Mutations in a minibinder against an importin N-terminal domain-containing protein

The target is an importin N-terminal domain-containing protein from Euphyllophyta.

Target sequence: MAFSSADLLAVCGLLEKALSQDESLRKPAESALTAGENNPGFCSLLLEIMASKDINVNSSARWLASVYLKNNINHCWRVRRDSPVTDEEKSYVRNKLLDLIREENSQIAVQLALVICKIARFDYPKEW

Starting binder sequence: NLKELLKKMESLRKRMKKNGATEENIEEAFEIFELAEEVMEEVEAEGETEEAEENEEIIAAVEKQFRYLIAYIFGKKDPSLKSLLQ

A model of the two together, with the target as the first chain:
Amino acid sequence: MAFSSADLLAVCGLLEKALSQDESLRKPAESALTAGENNPGFCSLLLEIMASKDINVNSSARWLASVYLKNNINHCWRVRRDSPVTDEEKSYVRNKLLDLIREENSQIAVQLALVICKIARFDYPKEW
Amino acid sequence: NLKELLKKMESLRKRMKKNGATEENIEEAFEIFELAEEVMEEVEAEGETEEAEENEEIIAAVEKQFRYLIAYIFGKKDPSLKSLLQ
């Protein structure tokens, strides 16, 4: 189990704060999001937020989740030891992304495609 | 720019439709995706310009081409993706 509903809400809150013009809210949230990649399951959590159909998750937060997801992939996807992203999580994320490609918001759909590309550069064709 | 990106994507989609997802076409798709990331970053960095409405239409077209290309690349592994080619 990569994350709970409470984890999801907490990260959604961080994303909203990271979008704030108030530096006292924004900078701590950005720091927490950057450090989050060290936590197992963070990749899956960002993807769930990015793909959320929940009316309480605004599109700016979904977009920002894609930015942190791409950074997480760039930093952690091929880490050799003690990777926060396990082979099981990689398989989950790859399959989930292909299910999500029907996203109706054009900018989110473009971001989903770009995430797919980043992973495919690591994994295609042997693992994906 | 966005227009050149869209043209490259449409051209590749047509070649994939005609010839399938050959190794050459797949590598070109990955190169185009990397170009797309750079282009989209430039568009976002420019912010609101007088071209903003035109860019939205082009971005929607680009998104559709992404779906086509992904369906061609991954369609054997996930046949449900072939519905994107309609």

All structures and binding outcomes described here come from computational models of the complex, not from measurements.

The first design carries E34Q, which does essentially nothing to predicted binding relative to the starting binder. E34, in the binder's second helix, forms a salt bridge with target R121. Glutamine loses the charge but still rests against that arginine, and the binder gains a hydrogen bond from E44 to target Q111 and a contact from F66 to target C117. The salt bridge appears dispensable, perhaps because binder E27 also pairs with R121.

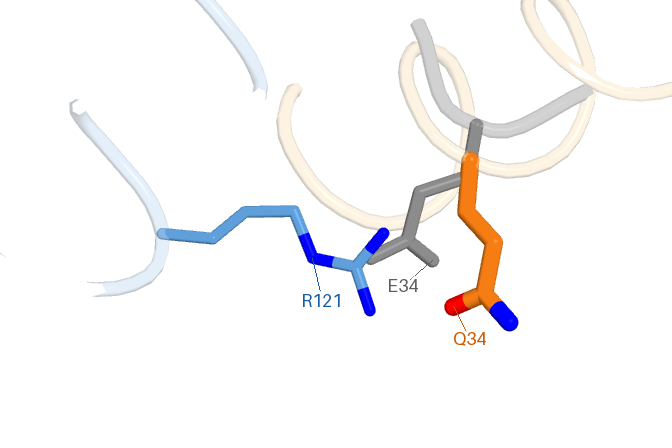
E34Q beside target R121, with the old side chain in gray, the new one in orange and target residues in blue. The close-ups each come from a single predicted structure, whose polar contacts are dashed; the text counts only contacts that most of the models share.

F33Y, in the same helix, is neutral for predicted binding. Both rings lie against target C117, so the added hydroxyl seems to be accommodated without benefit. Elsewhere, binder D78 gains a salt bridge with target R102, while binder E63 loses touch with target S106.

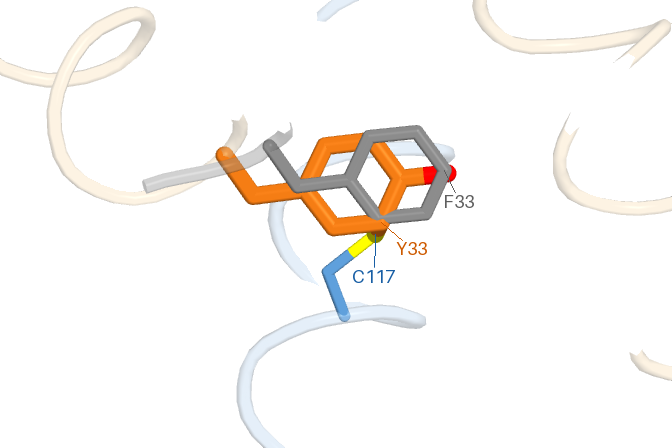
F33Y with target C117.

In the model, the binder carrying E34D binds comparably to the starting binder, which is still the current lead. The shorter aspartate keeps the salt bridge with target R121, although binder F74 loses contact with target L98. Together with E34Q, this suggests that position 34 tolerates modest changes in length and charge.

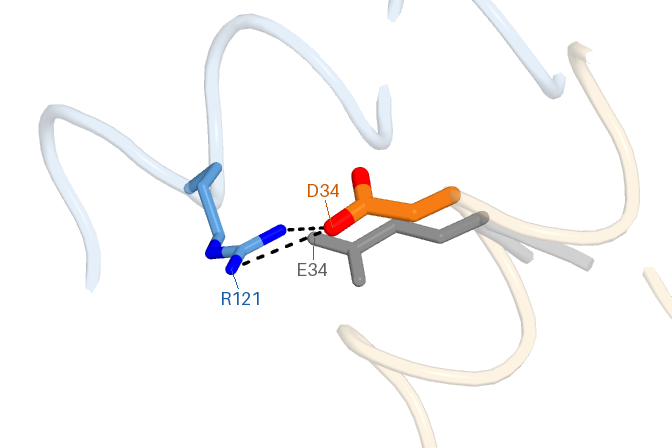
E34D with target R121.

Given R67E+I70F+I73M, the next design is expected to fall far short of the current lead. All three positions lie in the binder's third helix. In the lead, R67 hydrogen-bonds to the backbone of target I101, R102 and E103, I70 sits against target I101, A113 and I116, and I73 meets target Y124. The variant cannot be placed reliably on the target, so its contacts are unknown, and this design alone cannot apportion the loss.

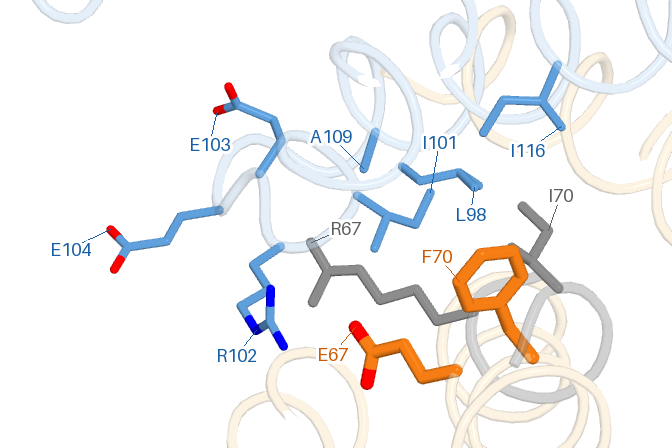
R67E and I70F laid onto the earlier design's pose, near target I101, R102, E103 and I116.

R67E on its own shows greatly reduced predicted binding, again without a dependable model of the complex. Arginine can donate hydrogen bonds to backbone carbonyls, whereas glutamate cannot and would bring a negative charge close to target E103 and E104. Either effect could plausibly disrupt this site. R67E is sufficient to account for the preceding loss, which leaves the effects of I70F and I73M unresolved.

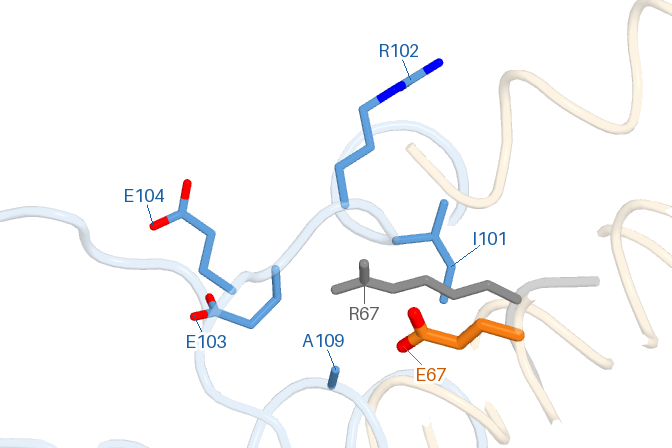
R67E laid onto the earlier design's pose, near target I101, R102, E103 and E104.

The effect of E31Y on modelled binding is negligible. E31, in the binder's second helix, only grazes target R121, and tyrosine finds no stable partner, as expected for a peripheral position. Farther away, binder R67 exchanges its backbone hydrogen bond to target E103 for one to E104, binder D78 pairs with target R102, and binder E63 leaves target S106.

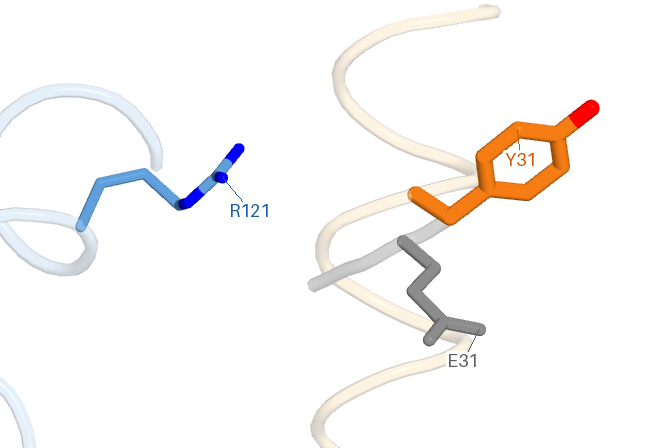
E31Y with target R121.

F30E+R67Y+K77W is a large predicted setback for binding. In the lead, F30 of the second helix covers target A120, R121 and Y124, R67 engages the backbone of target residues 101 to 103, and K77, at the end of the third helix, lies against target W128 and hydrogen-bonds to its backbone. No reliable binding arrangement emerges for the variant. Replacing an interfacial ring with a charge and adding two bulky aromatics could each be costly, but their effects cannot be separated.

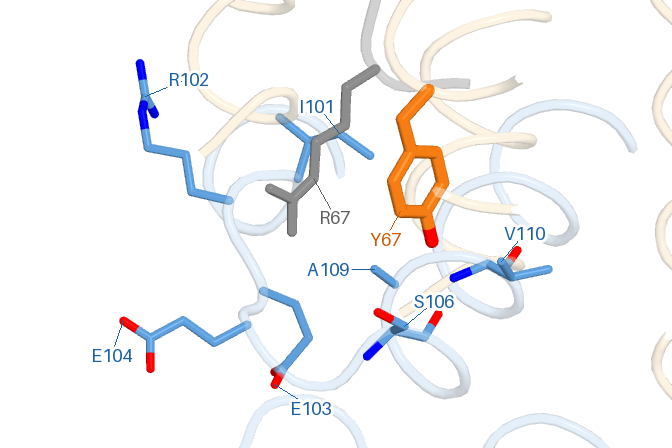
R67Y laid onto the earlier design's pose, near target I101, R102, E103 and A109.

Computationally, the binder carrying E63A compares favorably with the current lead and replaces it. Binder E63, in the third helix, lies against target S106, A109 and V110, a mostly nonpolar patch that offers no countercharge. Alanine keeps only the S106 contact, while binder I59, one turn away, now reaches target S106 and Q107. Removing the carboxylate probably avoids the cost of shielding a charge from water and may let the helix settle closer.

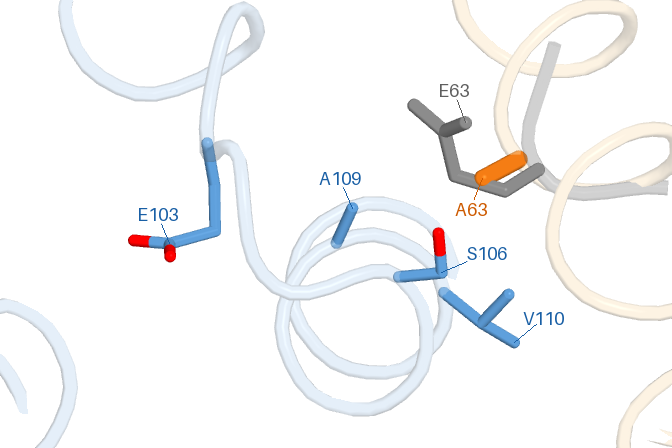
E63A with target E103, S106, A109 and V110.

Given D78H, the binder is expected to equal the current lead, and the mutation is not retained. D78, in the loop after the binder's third helix, sits near the similarly charged target D99. Histidine removes that pairing and contacts target L98, and binder K77 gains a hydrogen bond to the backbone of target P125. However, binder F74 loses L98 and binder E44 loses a hydrogen bond to target W63, so the changes may offset one another.

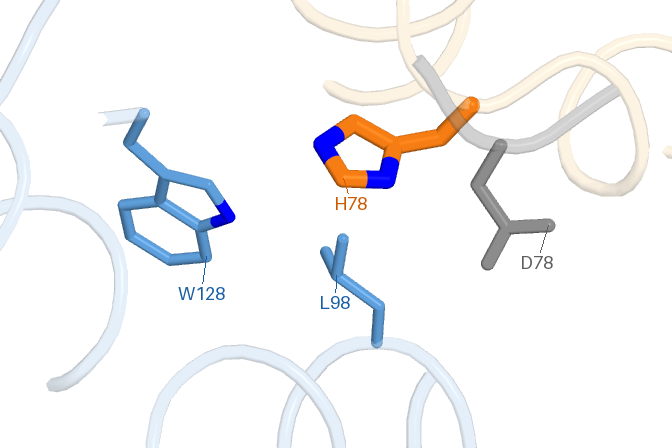
D78H with target L98 and W128.

E44N+R67Q+D78H shows improved predicted binding and becomes the current lead, with E63A retained. In the second helix, binder E44 lies against and hydrogen-bonds to target W63, whereas N44 only brushes target W63 and Q107. Q67 gives up the arginine's backbone hydrogen bond to target E103 but keeps both the hydrogen bond and the side-chain contact with target I101. H78 again meets target L98, and binder I70 gains contact with target I116. Because D78H alone is neutral, the gain probably involves E44N, R67Q or an interplay among the mutations. Position 67 evidently does not require a positive charge in this setting, and the amide can still donate the hydrogen bond that glutamate cannot.

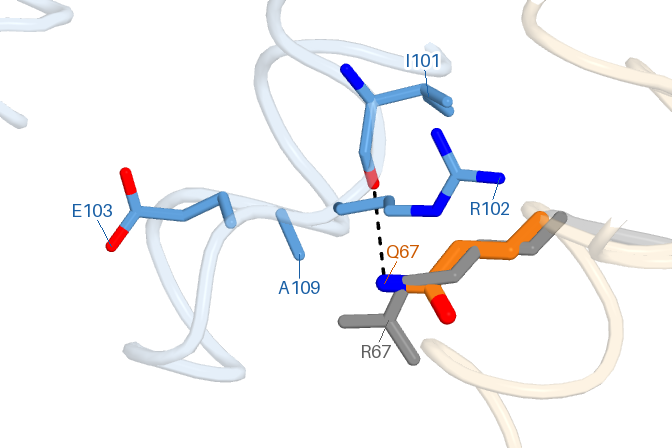
R67Q with target I101, R102, E103 and A109.

E31D makes essentially no difference to predicted binding and is not kept. Aspartate turns the glancing contact with target R121 into a salt bridge. That arginine already has acidic partners in binder E27 and E34, which may explain why another adds little.

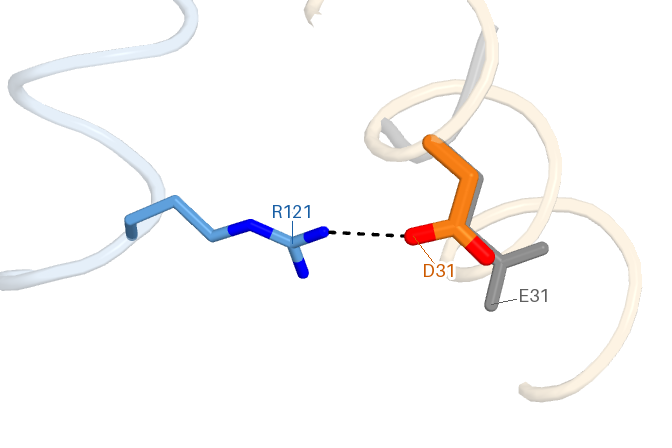
E31D with target R121.

K77F is detrimental to predicted binding relative to the current lead. In this lead, binder K77 only skims target P125 and W128, and phenylalanine makes just a marginal contact with W128. The ring therefore finds no substantial aromatic packing. Leaving a hydrophobic group exposed at the rim may be unfavorable, but these small contact changes do not clearly explain the loss.

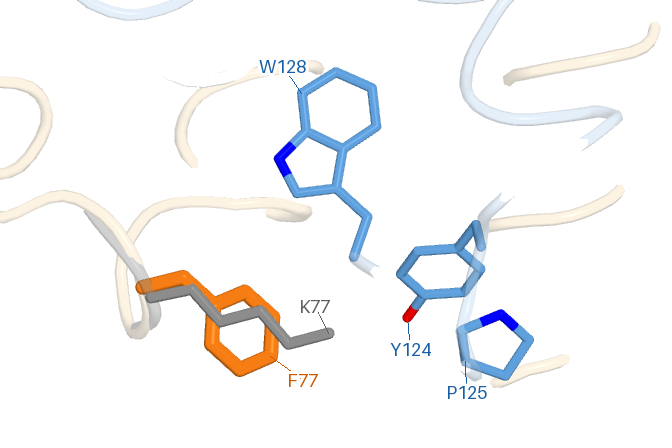
K77F with target Y124, P125 and W128.

In the model, the binder carrying M40Y+Q67D+F74Y compares very unfavorably with the current lead. In the lead, M40 of the second helix touches target V110, Q67 holds the backbone of target I101, and F74 of the third helix nestles among target L98, I116, Y124 and W128. The variant's position on the target is too uncertain to assign contacts. Q67D is a likely contributor, since it introduces an acid as R67E does. A larger residue at 40 or a hydroxyl in the hydrophobic pocket around 74 could also matter, and no mutation here is tested alone.

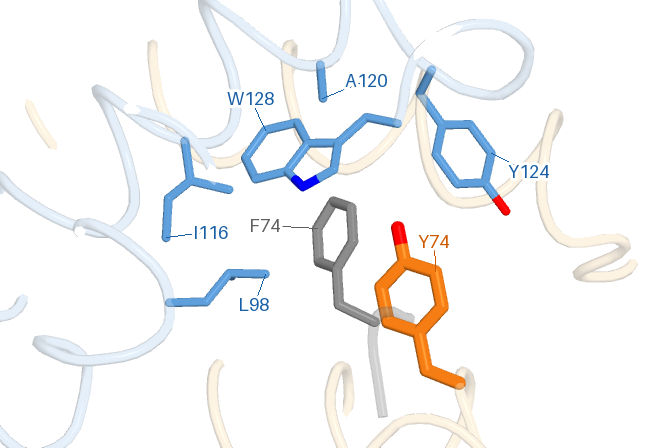
F74Y laid onto the earlier design's pose, among target L98, I116, A120, Y124 and W128.

Given E27Q+M40Q+A63F, the design is expected to bind far less well than the current lead. At position 27, in the binder's second helix, the salt bridge with target R121 dwindles to a faint contact. Q40 keeps the contact with target V110 and adds target W63. Binder F63 spreads beyond target S106 to I101, N105 and A109. Binder E34 and L81 newly reach target C117 and R102, respectively, but binder F30 loses target R121, binder E37 loses its salt bridge with target K118, and binder I59 loses target Q107. The large ring may wedge the binder out of position, although the other two mutations could equally contribute. A wider footprint for one side chain does not ensure a better interface.

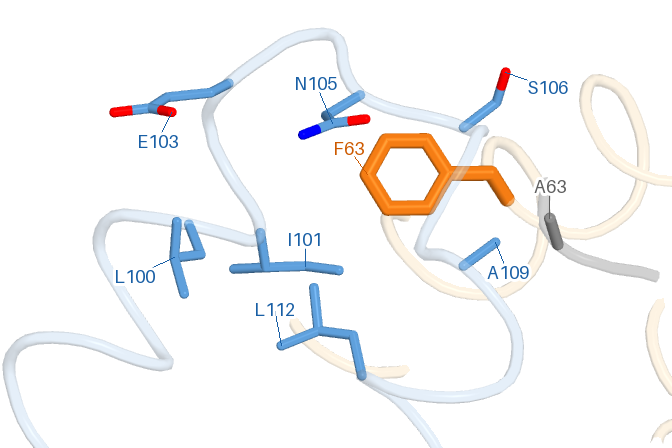
A63F with target I101, N105, S106 and A109.

F66M shows improved predicted binding and is carried forward into the current lead. Before the mutation, F66 in the binder's third helix contacts target V110 and A113. Methionine keeps both and also reaches target L114, while binder F33 gains target A113 and binder M40 loses target V110. A flexible nonpolar chain probably follows this face of the target helix better than a rigid ring and may leave more room for F33.

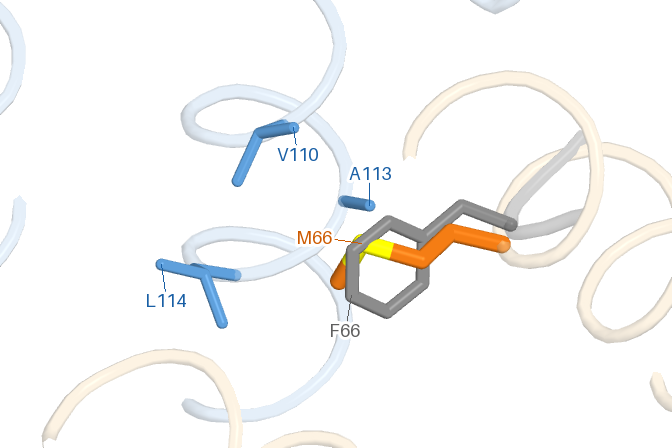
F66M with target V110, A113 and L114.

A60F leaves modelled binding essentially unchanged and is not retained. At this position in the binder's third helix, alanine and phenylalanine alike make only fleeting contact with target S106, suggesting that the extra bulk lies outside the interface.

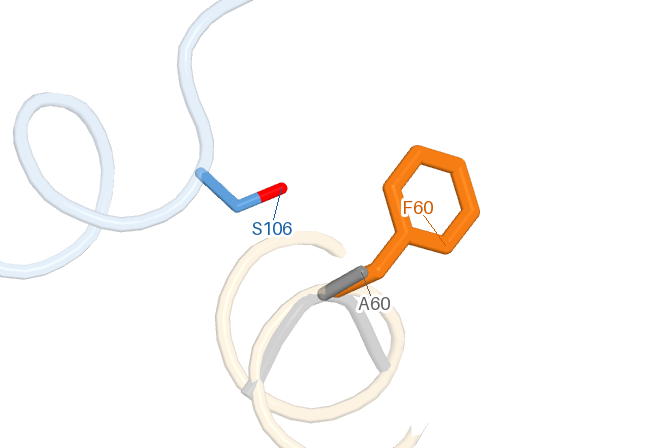
A60F with target S106.

The best design overall carries E44N+E63A+F66M+R67Q+D78H. It is predicted to bind far better than the starting binder, and its interface is modelled with confidence.

Final binder sequence: NLKELLKKMESLRKRMKKNGATEENIEEAFEIFELAEEVMEEVNAEGETEEAEENEEIIAAVAKQMQYLIAYIFGKKHPSLKSLLQ

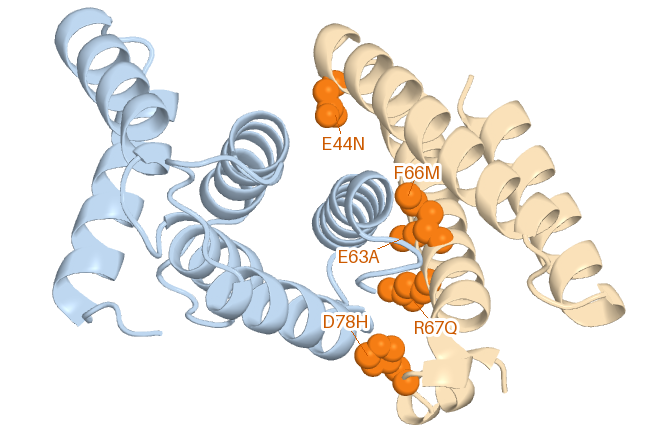
The whole final complex, with the target in pale blue, the binder in pale orange and the side chains that differ from the start as orange spheres.

The predictions favor a binder that covers the target's hydrophobic surface with well-fitted nonpolar side chains. Binder M66 lies across target V110, A113 and L114, I70 meets target I101, A113 and I116, and F74 occupies the pocket formed by target L98, I116, Y124 and W128. Binder F30 and F33 cover the stretch from target A113 to Y124, supported by I26 and I73 at Y124, while H78, L81 and L84 extend the interface over target L98 and I101. The clearest single gains come from a flexible hydrophobic residue at binder position 66 and a small, uncharged one at 63, alongside which I59 reaches target S106 and Q107. The need for the other nonpolar residues is inferred mainly from their contacts.

Among polar contacts, the predictions favor a hydrogen-bond donor, glutamine or arginine, at binder position 67, facing the backbone of target I101. Binder S80 and S83 hydrogen-bond to target R102, E27 and E34 pair with target R121, and E37 pairs with target K70 and K118. The charge at 34 is dispensable, and another acid at 31 adds little. The models argue most strongly against an acid at 67, also against phenylalanine at 77, and more tentatively against bulk at 63. Larger aromatic residues at the peripheral positions 31 and 60 bring no predicted benefit.